The target is the spore coat protein U domain-containing protein from Nitratireductor sp.

Target sequence: MFGNSNRGSGRKITAALSALAVSLTFSSPASAKTFEVSAGKPTVLFAIGRYDQNSCTSGRQPKYTLKQPEHGKLSVISHAVKLEKGPCKGKTMTPLWVIYHPSGGYRGRATGSISYTDYYYGDGSGVPRSRNETIILNIK

Starting nanobody, numbered sequentially rather than by an antibody scheme: QVQLVESGGGLVRTGGSLRLSCAASGSSSDYIIWKWYRQAPGLQREWIATIYSGRPTEYASSVEGRFTGSRENEETVYLYLNNLEPEDTAVYYCEVFSLRGNRSYWGQGTQVTVSS

Co-folded model of the target and the binder:
């Protein structure tokens, strides 16, 4: 299910405000996910998009940049879904879907990534956050 | 362009089982998201399951544990209906999202009737 970002990322963006304080500024934590994908057909990897579970509203769609894997191709499509579970059941959201496209019949490992800006309009902050997802492909 | 045909419906007794099929007529490995719905007379259409290329199948709570969705090949998915109850009586529809067309296609439905 898309939309729910864990708050476990990074230690604390809580300001240590003294001039000599250890100011820890965190970028978004890098993460890596491994996917079992087919050498013969496209595979849906995941969706990105955020919404406020209390108000059931979403921010603007992320801007993104792909780093293509050594084998095959990643694409991003916009495809609306009706939420079928959770506190926002029945609402329509339009996430970005990350799709793997095989090529050349290659079987083995490949690595790509997606970097995107994550927006939070429902929590009142509106502060964009950078995310980077490393995509590890086990192509069979 | 793309035509979806559901089949496998019929009359079955309570507790029985059926296998529904949804077949797309167009050639392509571009069919990546398949959905099953059902609609009983006078009721709103109900989502049943979503079958992804490469991700676990998702189910509505009303059918989880009794229904199983699977992908047969690039153009065909199944929905296995087990432990059927009269409340499962409906027309069952499938929808597929095509990457190449960047759109969804719908079938005409197959009737499932569960007698008590």
């Amino acid at each position: 299910m898309f939309g729910n970002s864990n708050r476990g990322s990074g230690r604390k963006i809580t300001a240590a405000l003294s001039a000599l304080a250890v100011s820890l500024t965190f970028s978004s934590p890098a993460s890596a996910k491994t996917f079992e994908v087919s050498a013969g057909k496209p595979t849906v990897l995941f969706a990105i998009g955020r919404y406020d579970q209390n108000s059931c509203t979403s921010g603007r769609q992320p801007k993104y940049t792909l780093k293509q894997p050594e084998h095959g191709k990643l694409s991003v499509i916009s495809h609306a879904v009706k939420l079928e579970k959770g506190p926002c059941k029945g609402k329509t959201m339009t996430p970005l879907w990350v799709i793997y496209h095989p090529s050349g019949g290659y079987r083995g490992r490949a690595t790509g990534s997606i970097s995107y800006t994550d927006y939070y309009y429902g929590d009142g902050s509106g502060v964009p956050r950078s995310r980077n997802e490393t995509i590890i492909l086990n192509i069979k | 362009q793309v035509q979806l045909v559901e089949s496998g419906g019929g009359l079955v007794r309570t507790g029985g089982s059926l296998r529904l099929s949804c077949a797309a007529s167009g050639s392509s490995s571009d069919y990546i998201i398949w959905k099953w719905y059902r609609q009983a007379p006078g009721l709103q259409r109900e989502w049943i399951a979503t079958i992804y290329s490469g991700r676990p199948t998702e189910y509505a709570s009303s059918v989880e544990g009794r229904f199983t969705g699977s992908r047969e090949n690039e153009e065909t998915v199944y929905l296995y209906l087990n432990n059927l109850e009269p409340e499962d009586t409906a027309v069952y529809y499938c929808e597929v999202f095509s990457l190449r067309g960047n759109r969804s296609y719908w079938g005409q439905g197959t009737q499932v009737t569960v007698s008590s």

All structures and binding outcomes here are predictions from modeled interfaces, not measurements.

The first variant combines Y52V and R55Y in CDR2, and predicted binding is greatly reduced relative to the starting nanobody, the initial reference. There, Y52 packs on target W97, while R55 lies against target V44 and hydrogen-bonds to the target L45 backbone. The variant has no reliable pose, and the two replacements cannot be judged separately.

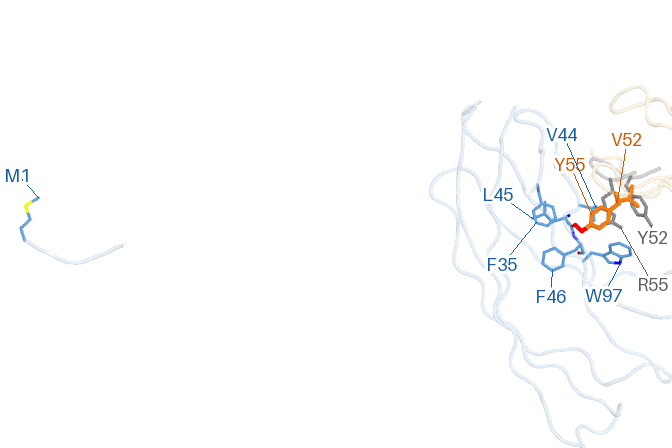
Y52V and R55Y near target V44, L45 and W97, with old side chains gray, new ones orange and target residues blue. In every panel, a dashed line is a polar contact in that particular model; some don't hold up in repeat predictions, and the text doesn't count them.

I33L, in CDR1, reduces predicted binding. I33 only grazes target V44 and H79, whereas leucine packs on target W97. Binder K35 and Y37 gain a salt bridge and a hydrogen bond, respectively, to target E84, but binder I32 leaves target P42. That loss may outweigh the gains.

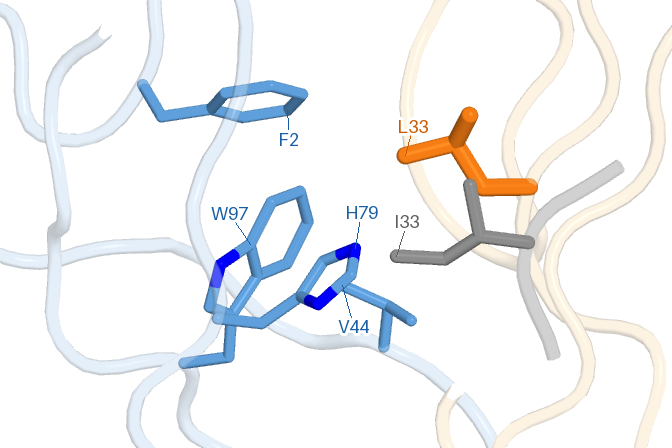
I33L with target V44, H79 and W97.

With I33N at the same position, predicted binding is sharply reduced. No dependable pose emerges, but a polar amide is plausibly a poor neighbor for the hydrophobic target V44 and W97.

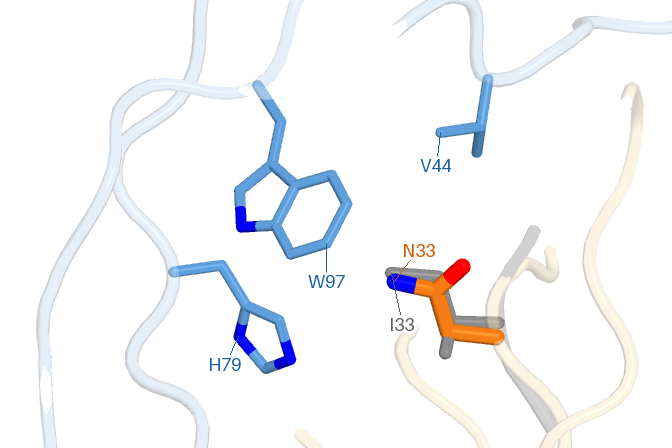
I33N on the reference pose, near target V44, H79 and W97.

Combining Y31F and I33L in CDR1 with S53R in CDR2 improves predicted binding, and this variant becomes the reference. The pose shifts. R53 keeps serine's hydrogen bond to the target P42 backbone and packs on target K41, but lacks the backbone bond to target V44. L33 meets target W97, and position 31 makes no steady contact before or after.

Elsewhere, binder K35 forms a salt bridge with target E84, and binder N102 hydrogen-bonds to target H79 and the S78 backbone. Binder I32 and R55 stop packing on target V44, as does Y52 on target W97. The new polar contacts may repay these losses, though no single replacement can be credited, and I33L alone is unfavorable.

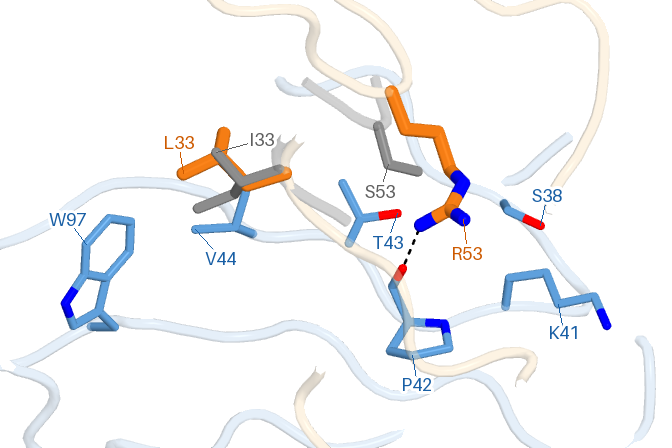
S53R and I33L near target K41, P42, V44 and W97, with the old binder laid onto the new pose.

Predicted binding is greatly reduced by S29Y in CDR1 together with F97I and N102Q in CDR3. In the reference, S29 touches target K41, F97 rests on target I77 and H79, and N102 bonds to target S78 and H79. The variant cannot be placed confidently. Removing the ring or lengthening the amide could each disturb the CDR3 contacts.

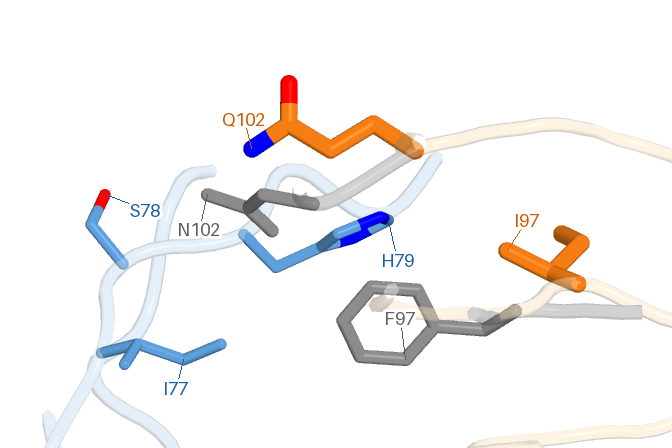
F97I and N102Q with target I77, S78 and H79.

R53M alone strongly reduces predicted binding, leaving no trustworthy pose. Methionine could mimic arginine's aliphatic stem against target K41, but its side chain cannot donate a hydrogen bond to the target P42 backbone. This suggests that a donor matters here.

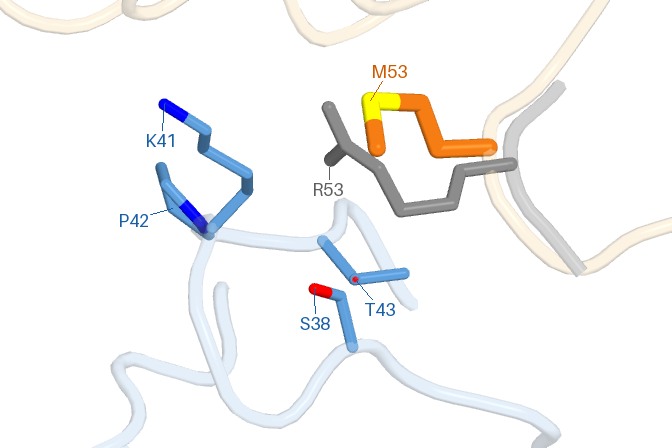
R53M on the reference pose, near target K41, P42 and T43.

For R53N and G54E in CDR2 with R103T in CDR3, predicted binding is reduced. N53 retains the bond to target P42 but loses the packing on target K41. G54 barely reaches target E36, whereas E54 packs on target E36, V37, S38 and T43 and forms a salt bridge with target K140. T103 gives up a marginal contact with target H79, and binder I32 gains target V44 and W97. The contacts, mostly gains, do not explain the result.

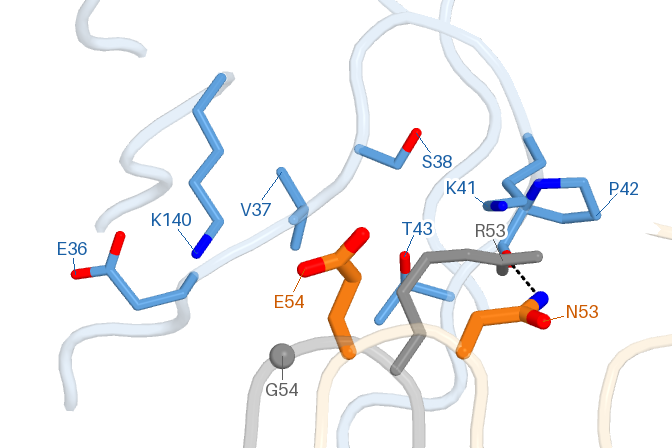
R53N and G54E with target E36, S38, K41, P42 and K140.

Pairing D30P in CDR1 with Y52E in CDR2 greatly reduces predicted binding. The original residues only brush target P42 and V44, respectively, and the variant has no settled pose, so contacts offer little explanation. Proline may strain the loop, or glutamate may bring charge too near a hydrophobic surface.

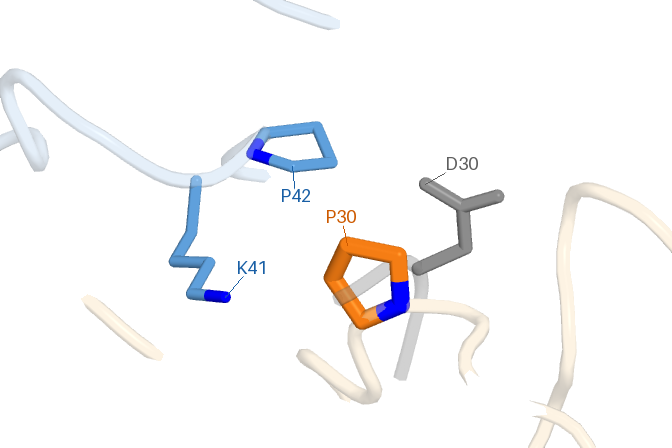
D30P on the reference pose, beside target K41 and P42.

The variant carrying S29E, R55M and F97L, one replacement in each CDR, shows much reduced predicted binding. The replaced residues supply packing on target K41, a hydrogen bond to the target L45 backbone, and packing on target I77 and H79, respectively. Methionine lacks arginine's donors and leucine lacks an aromatic face, but without a reliable pose either cause is conjecture.

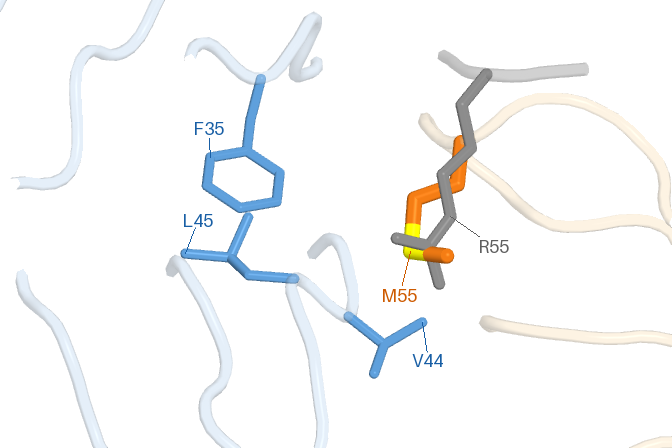
R55M on the reference pose, near target F35, V44 and L45.

With N102D alone, predicted binding is sharply reduced. Asparagine hydrogen-bonds to target H79 and the S78 backbone, whereas the variant finds no confident placement. Aspartate is similar in size but charged and without a side-chain donor, so the site probably depends on the amide's chemistry.

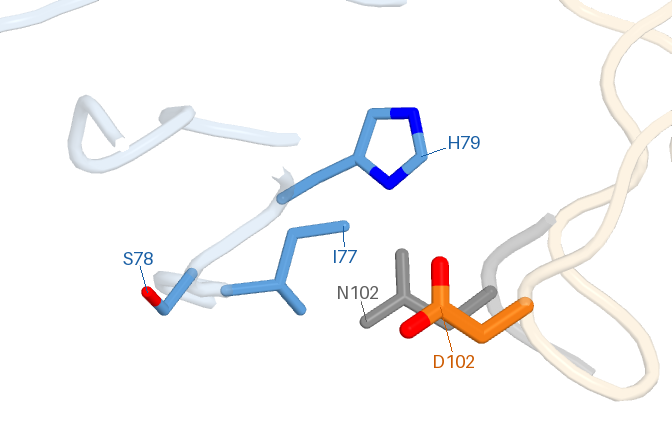
N102D with target I77, S78 and H79.

The CDR1 replacement I32M reduces predicted binding. Methionine extends the packing from target P42 to T43 and V44, but binder F97 loses target I77. The longer side chain may gain local contact at the expense of the fit of CDR3.

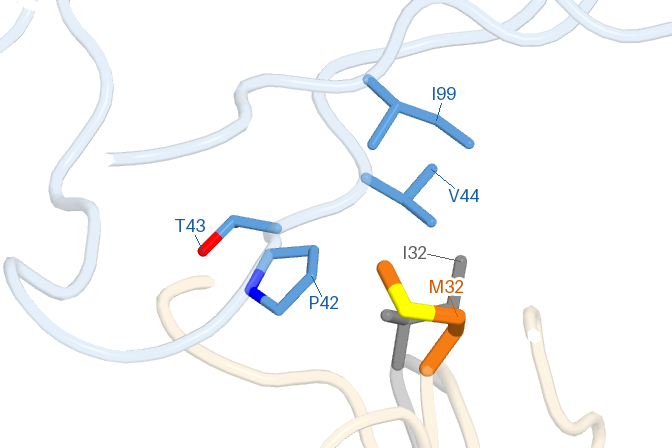
I32M with target P42, T43, V44 and I99.

Changing CDR2 through Y52H, R53T and R55L greatly reduces predicted binding. Y52 only skims target V44, but the two arginines bond to the target backbone at P42 and L45. Shorter side chains may fail to reach those partners, although there is no dependable pose to confirm it.

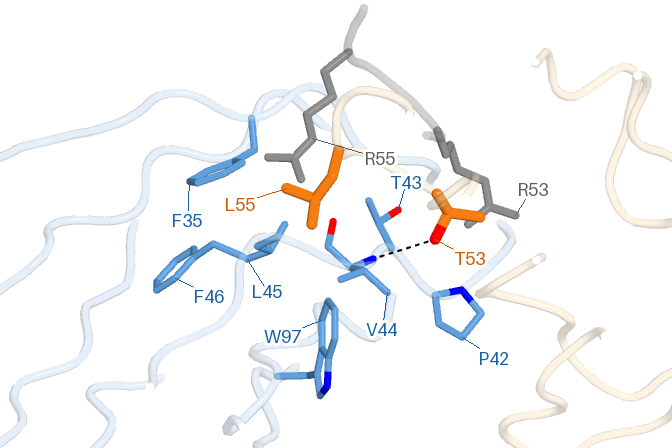
R53T and R55L with target P42, V44, L45 and W97.

S29L, Y52F and R53M together also leave predicted binding strongly reduced, with the pose uncertain. The reference contacts at stake involve target K41, P42 and, marginally, V44. R53M has a large effect by itself, so little can be concluded about the other two replacements.

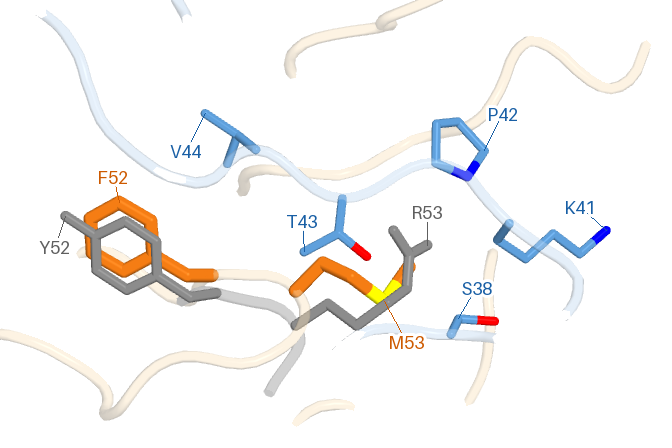
Y52F and R53M on the reference pose, near target K41, P42 and V44.

With I32V in CDR1 and Y59W in CDR2, predicted binding is improved, and both replacements pass into the reference. V32 keeps target P42 and adds target V44, while binder R53 stops packing on target K41. W59, like the tyrosine before it, barely meets target K85. Compact valine may fit this patch better than isoleucine or methionine, but its effect is not separated from that of tryptophan.

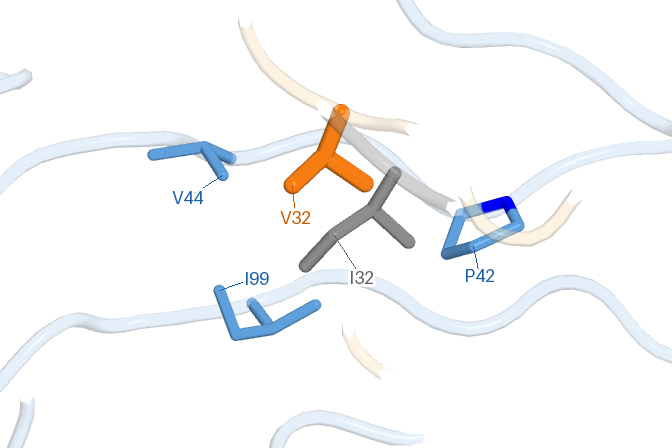
I32V with target P42, V44 and I99.

S104D, in CDR3, improves predicted binding and is carried forward. Serine only grazes target H79, whereas aspartate hydrogen-bonds to it. A carboxylate is a good acceptor for a histidine NH, and this bond likely reinforces the site already held by binder F97 and N102.

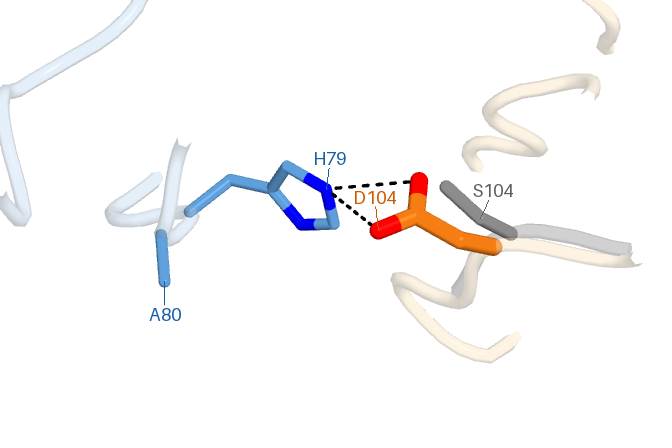
S104D with target H79 and A80.

When K35N in CDR1 accompanies N102L in CDR3, predicted binding is greatly reduced. Asparagine cannot reproduce lysine's salt bridge with target E84, and a leucine side chain cannot hydrogen-bond to target S78 or H79. No reliable pose is found, and either loss could be responsible.

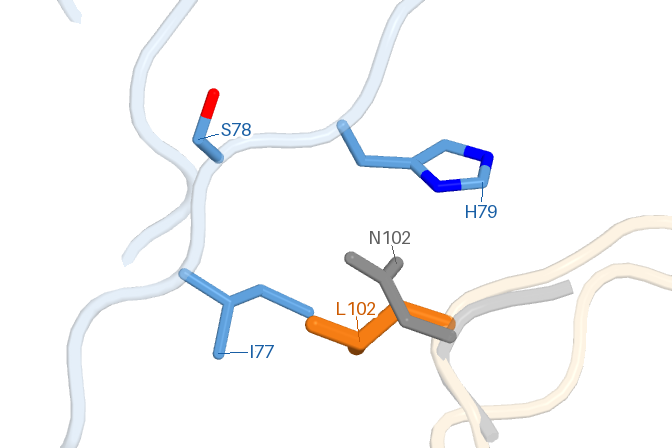
N102L on the reference pose, near target I77, S78 and H79.

S29Y and D30L in CDR1, combined with L99V in CDR3, sharply reduce predicted binding. S29 and D30 make only glancing contact with target K41 and P42, while L99 packs on target P42 and I99. Valine may be too short for that packing. However, the pose is unresolved, and S29Y also occurs in an earlier strongly disfavored variant.

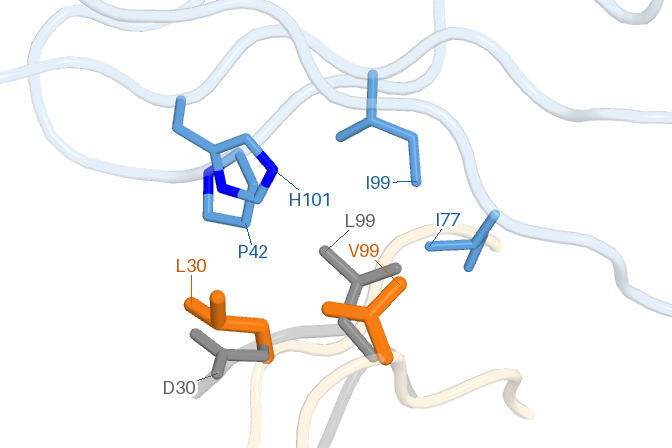
D30L and L99V on the reference pose, near target P42, I77, I99 and H101.

The best design overall carries Y31F, I32V, I33L, S53R, Y59W and S104D. Its predicted binding is greatly improved over the starting nanobody, and its interface is modeled with confidence.

Final sequence: QVQLVESGGGLVRTGGSLRLSCAASGSSSDFVLWKWYRQAPGLQREWIATIYRGRPTEWASSVEGRFTGSRENEETVYLYLNNLEPEDTAVYYCEVFSLRGNRDYWGQGTQVTVSS

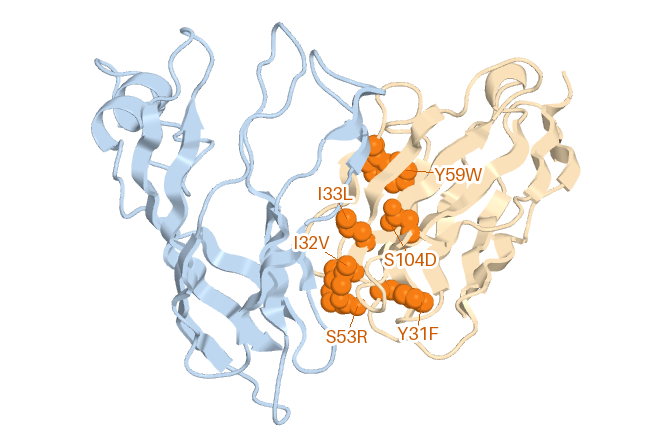
The whole final complex, with the target pale blue, the binder pale orange and side chains that differ from the start as orange spheres.

Against this target, the predictions favor hydrophobic packing supported by specific polar contacts. Binder V32 lies on target P42 and V44, L33 on target W97, F97 on target I77 and H79, and L99 on target P42 and I99. This points to a compact aliphatic residue at 32 and, less directly, an aromatic ring at 97 and leucine at 99. Leucine at 33 is favored only in combination with other replacements.

In CDR2, the models favor long hydrogen-bond donors, with R53 and R55 reaching the target backbone at P42 and L45. In the final model, R53 also packs on target K41 and T43. In CDR3, they favor asparagine at 102 for target S78 and H79, and aspartate at 104 for target H79. Target E84 is met by the charge of binder K35, the hydroxyl of Y37 and the ring of W47. The backbone of binder W59 bonds to target K85, and framework E74 packs on target K41.

The clearest things to avoid, each tested alone, are a polar amide at binder position 33, methionine at 32, and removal of the side-chain donor at 53 or 102. Added contacts do not by themselves improve predicted binding, so each should be weighed against what the rest of the interface gives up.